# Designing a nanobody against a putative pre-16S rRNA nuclease

The target was a putative pre-16S rRNA nuclease from the Parcubacteria group.

Target sequence: MVEVDILGMRYLGVDYGTRRMGIAVSDDGGRIAFPKGVVSAHTDLARLREILRIIKRERIGTVILGIPLDTAGRERDTARRVRAFRVALEKQISIPIVFENEILTTRLAESDSHSRTKIDAAAAAIILQSYLDTRARSAE

Starting nanobody, numbered sequentially rather than by an antibody scheme: DVQLQESGGGLVQAGGSLRLSCAASGSISFIYLSGWWRQAPGKEREFVARIFLKRNTYLADSVKGRFTISIDSAENTLALQMNRLKPEDTAVYYCFAIDSGQYWGQGTQVTVSS

In silico complex, binder last:
């Protein structure tokens, strides 16, 4: 069994959705994104409260929020909701919130998967890992 | 039932090489995110290497230049080539894979004698 040692600040990946949000959390060194689960909530306030609880519990220092880059009509509405969620979250926390491109997670969602919950959590992990990978390359 | 299984561990003298392999059962894929951690006796787990989307690799500073991570898609295996091994590389090595779920191996012992 392998467990990530939690020392110092960690990264939170969020795949936003109005019914379900996929959740991923990094190891303490910010090298591996681990799927953690799904937040199921019906209101923006409930979704916000759950994210705040996770931030405290997991000792999160940075939030990575997936956002679609595609400008098709339905994706534009999704991007607006994500941006509104970021604004609401910013009012409640002092840690950075960073957007990350969701294009890779679209391809994951189209793969052969049997669990919607696992797909959502895996998508959040892929969003977070994409950010961590880019960050690691910049630090070289 | 084991979903990921490591092989290729063993005893080797310092300066030697080993190749670890991780085989997946069922539909588990190494393509999206996979890698290796290790744990020496009495120590915390240590990140070793990961590969993202089959090509974006990242290795811990302690193994950079000595270890190489790769995926063999035809065999559906993840590999860790370990060269110029040192006694401090002695540990149990665990593979992991993340696709539609999160999967971990049982671990394989690597012992490097001086």
């Amino acid at each position: 069994m392998v467990e990530v040692d939690i020392l110092g600040m960690r990264y939170l990946g969020v795949d936003y959705g109005t019914r379900r949000m996929g959740i991923a959390v990094s190891d303490d060194g910010g090298r591996i994104a681990f799927p953690k689960g799904v937040v199921s909530a019906h209101t923006d306030l409930a979704r916000l409260r759950e994210i705040l609880r996770i931030i405290k519990r997991e000792r999160i220092g940075t939030v990575i929020l997936g956002i679609p880059l595609d400008t098709a009509g339905r994706e534009r509405d999704t991007a607006r909701r994500v941006r509104a969620f970021r604004v609401a979250l910013e009012k409640q926390i002092s840690i950075p919130i960073v957007f990350e491109n969701e294009i890779l997670t679209t391809r994951l969602a189209e793969s052969d998967s049997h669990s919607r919950t696992k797909i959502d959590a895996a998508a959040a992990a892929i969003i977070l890992q994409s950010y961590l990978d880019t960050r690691a390359r910049s630090a070289e | 039932d084991v979903q990921l299984q490591e092989s290729g561990g063993g005893l080797v003298q310092a300066g030697g090489s080993l190749r670890l392999s991780c085989a997946a059962s069922g539909s588990i894929s190494f393509i999206y995110l996979s890698g290796w951690w290790r744990q020496a006796p009495g120590k915390e787990r240590e990140f070793v290497a990961r590969i993202f989307l089959k090509r974006n690799t990242y290795l811990a500073d302690s193994v950079k230049g000595r270890f190489t991570i790769s995926i063999d898609s035809a065999e559906n295996t993840l590999a860790l080539q370990m060269n110029r091994l040192k006694p401090e590389d002695t540990a149990v090595y665990y593979c992991f894979a993340i696709d539609s779920g999160q999967y971990w191996g049982q671990g394989t012992q690597v012992t490097v004698s001086s």

All the complexes here were modeled, so every binding outcome is a prediction rather than a measurement.

## The CDR loops

The first design made the substitution R55->S in the binder's CDR2, where the arginine had no lasting contact with the target. The modeled complex was likely looser than with the reference, which at this point was the starting nanobody. The variant could not be placed reliably on the target, and the contacts don't explain why.

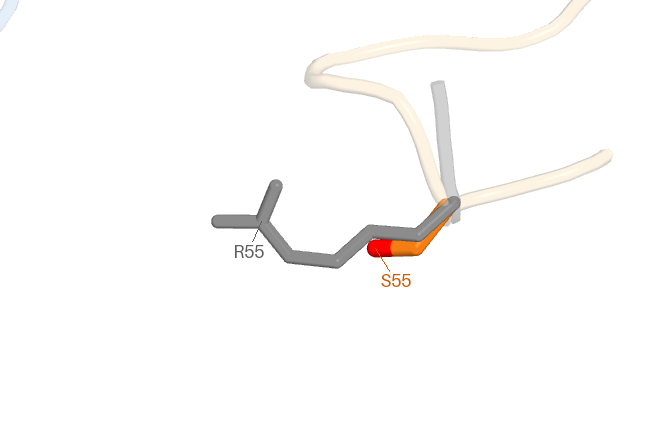
R55->S, with no target residue near enough to draw; in the close-ups, old side chains are gray, new ones orange and target residues blue. Here and below, any dashes link polar atoms that lie close in one sampled model; the text follows the consensus of the predictions, so the two can differ.

Next came Q102->S in CDR3, where the glutamine rested against the target's strand residues F34 and P35. Predicted binding trailed that of the reference. Again the model settled on no dependable arrangement. Perhaps serine was too short to cover the strand in this setting.

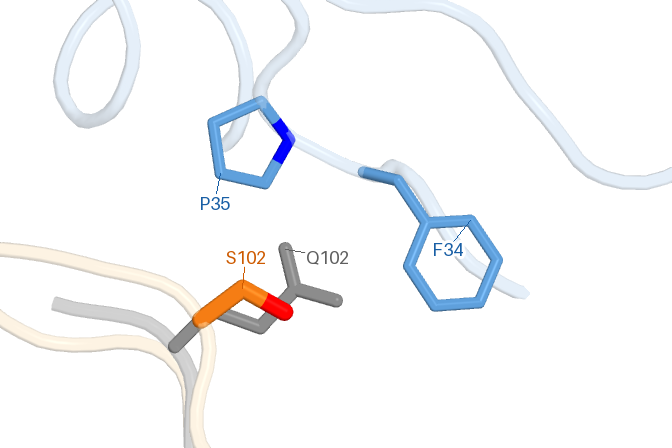
Q102->S beside target residues F34 and P35.

Then we had S29->N + D99->S. The binder's S29, in CDR1, made no consistent contact, while its D99, in CDR3, just grazed the target's L108 and A122. With both substitutions, binding would probably be improved, and this design became the reference.

The binder shifted on the target. N29 hydrogen-bonded to the target's S113 and H114, and S99 brushed its P35 and A122. The binder's F30 came to lie on the target's L108 and I126, and its Y32 left L108 and gained a hydrogen bond to the backbone of the target's A33. The binder's W37 and R50 lost some packing. New polar bonds may have helped, as may removing a charge near nonpolar residues, but we can't divide the credit.

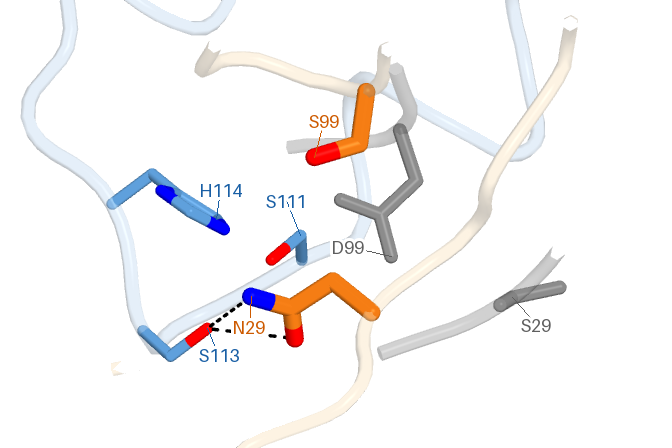
S29->N + D99->S near target residues S111, S113 and H114, with the old binder laid onto the new pose.

## The target's helical face and neighboring strand

R50->H + F52->S changed CDR2. The binder's R50 hydrogen-bonded to the backbone of the target's R31 and formed a salt bridge with its D133, while the binder's F52 lay across the target's Q129, S130 and D133. The predicted complex was much looser than with the reference. No trustworthy pose emerged. Histidine is shorter than arginine and mostly uncharged, and serine offers little surface, so either loss could have been responsible.

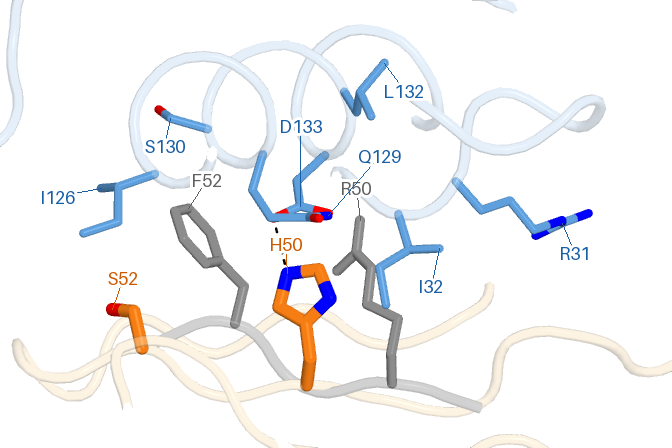
R50->H + F52->S with target residues including R31, Q129, S130 and D133.

In CDR1 we come to Y32->D. The tyrosine sat against the target's A125, I126 and Q129 and hydrogen-bonded to its A33 backbone. Computed binding fell far behind that of the reference. The model could not dock this variant with confidence. A short, charged side chain was presumably a poor fit for a largely nonpolar patch, where it would shed water with little in return.

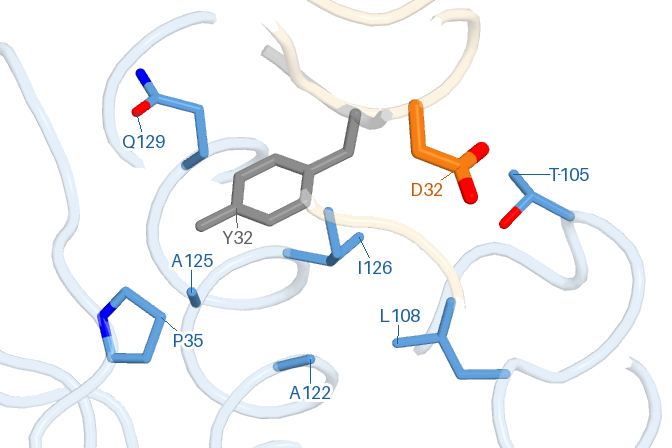
Y32->D with target residues including A122, A125, I126 and Q129.

F52->I replaced only the CDR2 ring that covered the target's Q129, S130 and D133. With that substitution, binding would probably be severely compromised. The binder's placement became uncertain, even though isoleucine is also hydrophobic. That suggested the site needed the breadth of a flat ring, which serine had lacked as well.

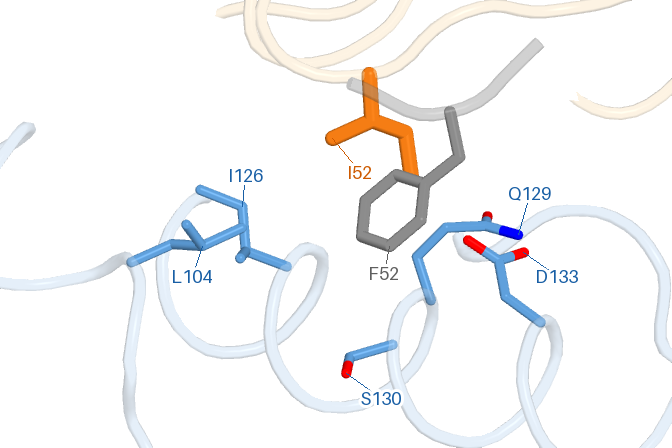
F52->I with target residues L104, I126, Q129, S130 and D133.

Q102->S then returned, this time on a reference whose glutamine touched the target's F34. The modeled complex was likely about as tight as with the reference, which stayed in place. Serine only skimmed the target's F34 and P35. The binder's F30 traded the target's I126 for S111, and its Y32 lost the target's Q129. Since this substitution had been unfavorable earlier, its cost seemed to depend on the rest of the interface.

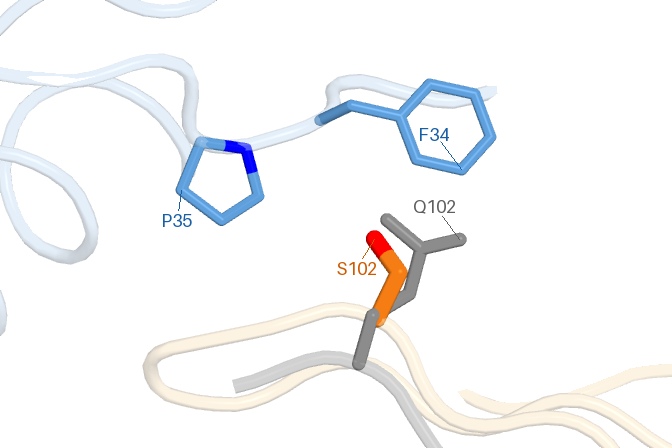
Q102->S beside F34 and P35 on the target's strand.

L53->K altered a CDR2 leucine that leaned on the target's loop residue L104. Predicted binding resembled that of the reference, and the lysine was not kept. It made only glancing contact with the target's S130, and the binder's F30 slipped off the target's I126. The leucine contact was apparently dispensable, perhaps because this position was exposed enough to leave a charge in water.

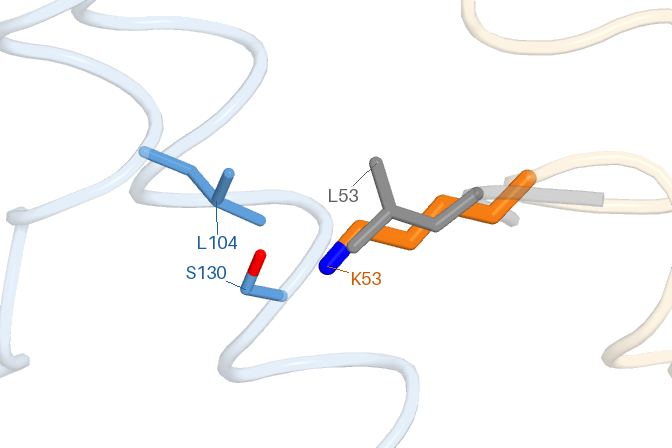
L53->K with target residues L104 and S130.

Y32->E + L53->I revisited both the binder's tyrosine, on the target's A33, A125, I126 and Q129, and its leucine, on the target's L104. With this pair, binding would probably be badly weakened. The model offered no reliable contacts to inspect. Glutamate was the likelier cause, given the result with aspartate and the tolerance for lysine at 53, but isoleucine was never tested alone.

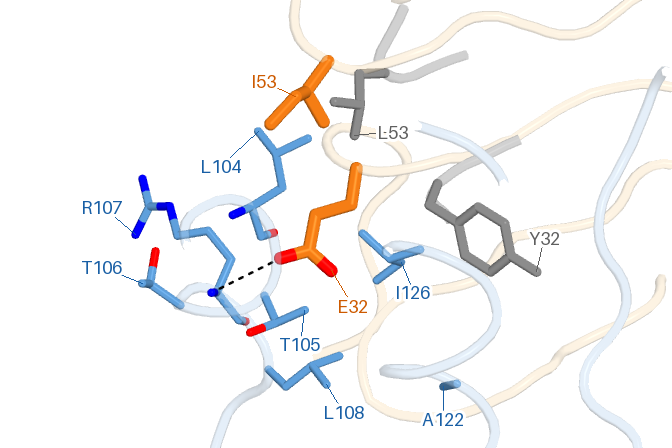
Y32->E + L53->I with target residues including L104, L108, A122 and I126.

Y32->F removed just the hydroxyl from that tyrosine, which had both lain on the helix and bonded to the target's A33 backbone. The predicted complex was tighter than with the reference, so the phenylalanine was carried forward. F32 stayed on the target's A125 and I126, without the hydrogen bond or the contact with Q129. We can infer that the ring was what mattered. A partly buried hydroxyl can cost more in lost hydration than its hydrogen bond repays.

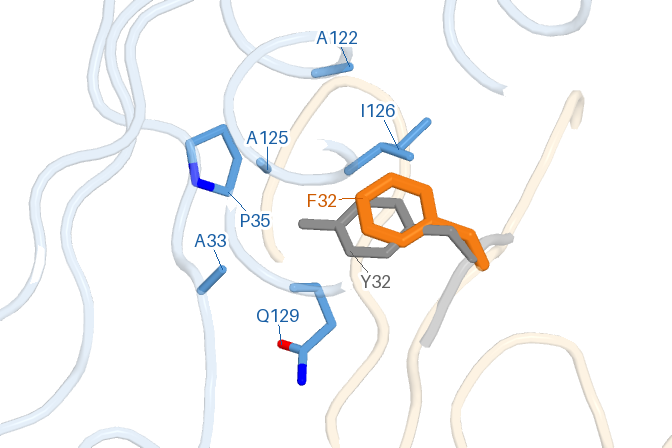
Y32->F with target residues including A33, A125, I126 and Q129.

## Around the target's H114 and D133

N29->L + L33->Y changed CDR1. In the current reference, the binder's N29 touched the target's H114, and its L33 nestled against the target's I32 and Q129. Modeled binding lagged far behind that of the reference.

L29 had no stable partner, while Y33 hydrogen-bonded to the target's Q129 and A33 backbone. The pose shifted, bringing new contacts for the binder's W37, F52 and Y58. However, its F32, F47 and F52 lost the target's A125, R31 and D133, respectively. The bulkier tyrosine may have displaced the binder, though the loss of asparagine could also have mattered. Either way, the new hydrogen bonds did not make up the difference.

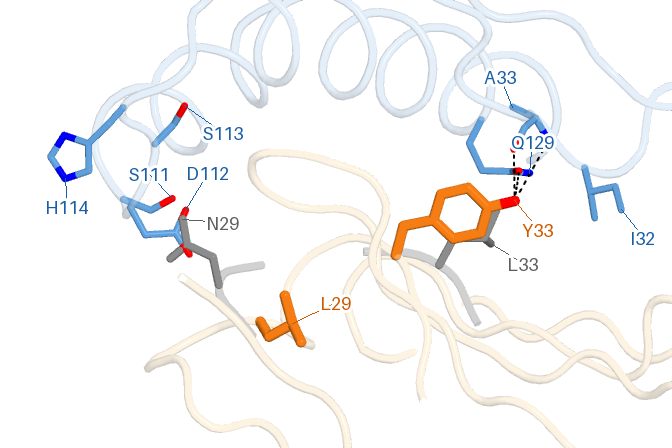
N29->L + L33->Y with target residues including I32, A33, H114 and Q129.

N56->H + Y58->W took us back to CDR2, where the asparagine hydrogen-bonded to the target's D133 and the tyrosine lay against its R31 and A136. With these substitutions, binding would probably be compromised. W58 kept the same partners, and H56 still touched D133 but without the hydrogen bond. Over in CDR3, the binder's S100 lost the target's H114 and K118. The missing bond to D133 or the extra bulk could explain the decline.

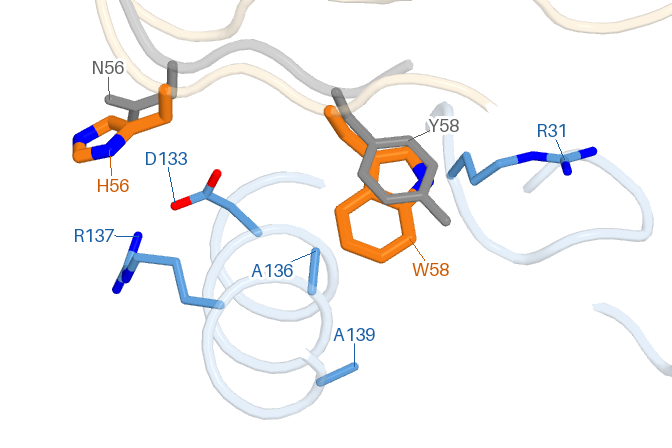
N56->H + Y58->W with target residues including R31, D133, A136 and R137.

S100->A changed that CDR3 serine, which hydrogen-bonded to the target's H114 and also touched its K118. The modeled complex was likely tighter than with the reference, and this design took over that role. Alanine kept only a nonpolar contact with H114, and the binder's Q102 lost the target's F34. The contacts alone don't account for the gain, though a methyl group may have been easier to bury than a hydroxyl.

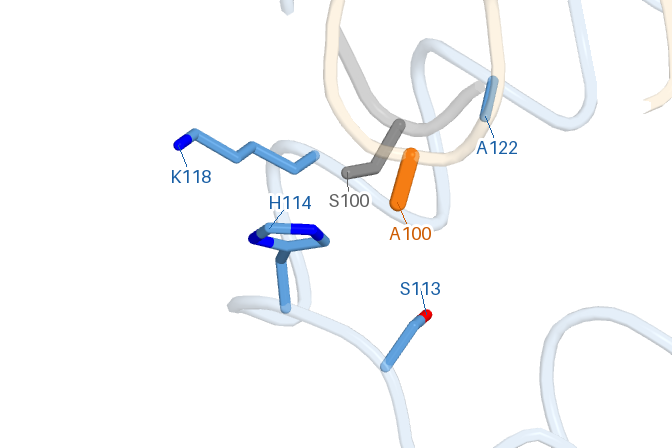
S100->A with target residues S113, H114, K118 and A122.

## Along the target's helices and strand

F30->Y added a hydroxyl to the CDR1 ring seated among the target's R107, L108 and I126. Predicted binding fell short of that of the reference. Y30 was left just brushing the target's L108, although the binder's Q102 regained the target's F34. The site probably had neither room nor a polar partner for the hydroxyl.

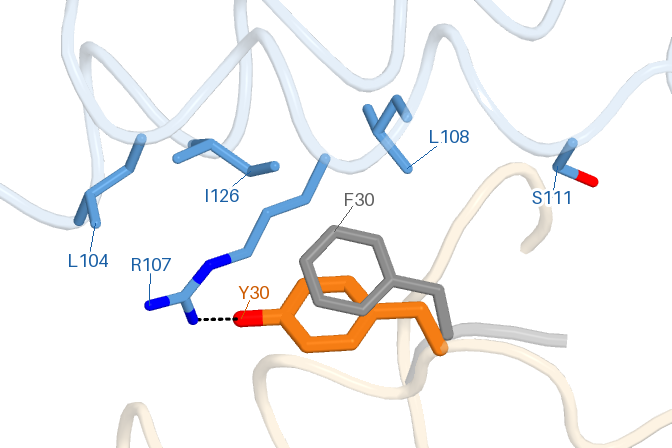
F30->Y with target residues including R107, L108 and I126.

N56->E replaced the binder's neutral hydrogen-bonding partner for the target's D133. With glutamate there, binding would probably be weakened. E56 formed a salt bridge with the target's R137, but it also put a negative charge beside D133. That repulsion, together with the lost hydrogen bond, plausibly outweighed the attraction.

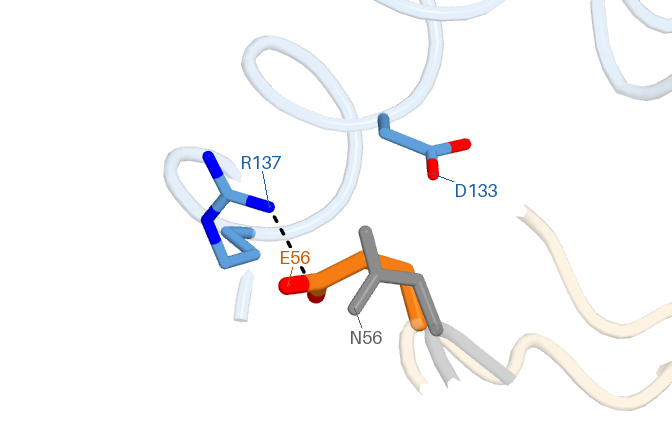
N56->E with target residues D133 and R137.

F32->M + N56->R exchanged the binder's ring on the target's A125 and I126, along with the asparagine bonded to its D133. The computed complex was far looser than with the reference. M32 kept both partners and reached the target's Q129. R56 formed a salt bridge with the target's D133 but came close to its positive R137, mirroring glutamate's problem. Flexible methionine may also have been a poor stand-in for a rigid ring, but the two effects could not be separated.

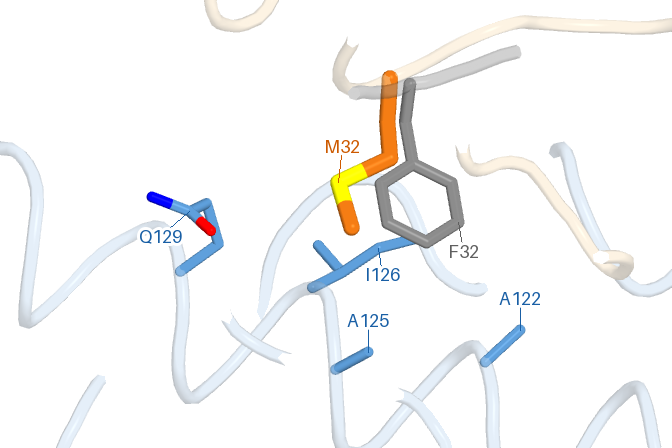
F32->M with target residues A122, A125, I126 and Q129.

Q102->P changed the CDR3 glutamine, which by now touched the target's P35 and hydrogen-bonded to its backbone. Modeled binding trailed that of the reference. Proline stayed against P35 without the bond, while the binder's N29 picked up a hydrogen bond to the target's S113. Proline cannot donate a hydrogen bond and it constrains the backbone, and either could have hurt.

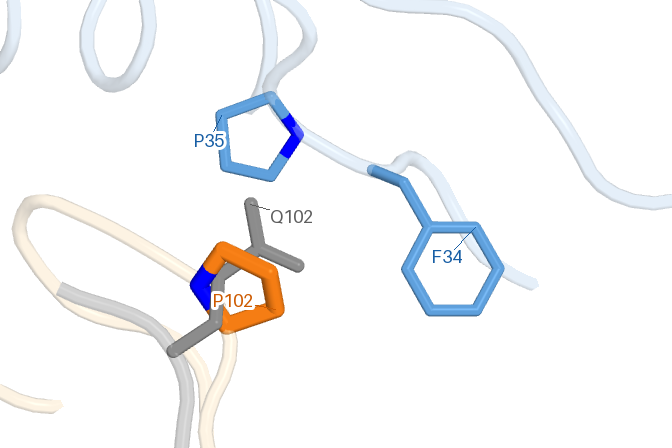
Q102->P beside target residues F34 and P35.

F30->I put a branched side chain in place of the binder's ring among the target's R107, L108 and I126. With this substitution, binding would probably be greatly compromised. I30 held no lasting contact, and the binder's F32 lost the target's A125. Isoleucine was probably too short to fill the site. Taken with the tyrosine result, this suggested a need for both reach and a nonpolar tip.

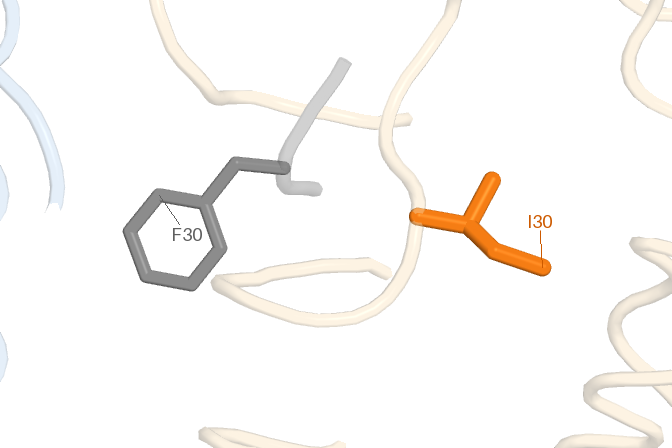
F30->I, with the old binder laid onto the new pose and no target residue near enough to draw.

## The interface as a whole

The best design overall carried S29->N + Y32->F + D99->S + S100->A. It was predicted to bind far better than the starting nanobody, though its modeled interface was only moderately certain.

Final sequence: DVQLQESGGGLVQAGGSLRLSCAASGSINFIFLSGWWRQAPGKEREFVARIFLKRNTYLADSVKGRFTISIDSAENTLALQMNRLKPEDTAVYYCFAISAGQYWGQGTQVTVSS

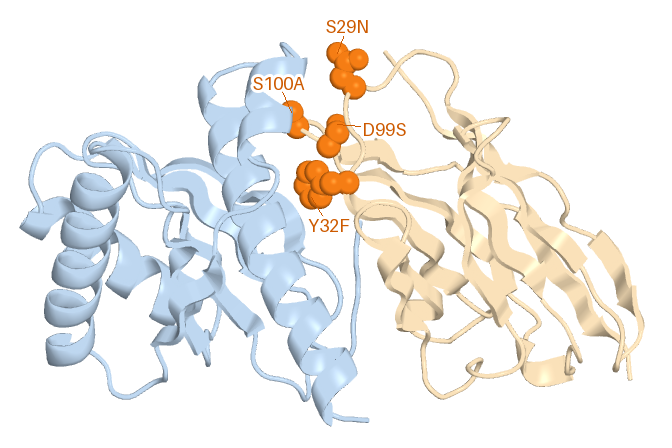
The whole final complex, with the target pale blue, the binder pale orange and side chains that differ from the start shown as orange spheres.

So what did this target want? Above all, the predictions favored phenylalanine at three binder positions: 30 against the target's R107, L108 and I126; 32 against its A125 and I126; and 52 across its Q129, S130 and D133. They disfavored isoleucine at 30 or 52, a hydroxyl on the ring at 30 or 32, and especially an acid at 32.

Around the target's D133, the preferred designs kept the binder's R50 as a salt-bridge partner, although it was never changed alone. At binder position 56 they kept a neutral asparagine, since either charge met a like charge on the target's D133 or R137. In CDR3 the predictions favored a small nonpolar residue at 100 and glutamine over proline at 102. N29 and S99 were favored as a pair, while position 53 tolerated lysine.

The binder's L33, F47 and F96 covered the target's I32, and its I98 and W104 covered the target's F34, but none of these was tested individually. Overall, the predictions favored preserving the fit of the aromatic rings, and disfavored adding hydrogen bonds or salt bridges that disturbed that fit or brought like charges together.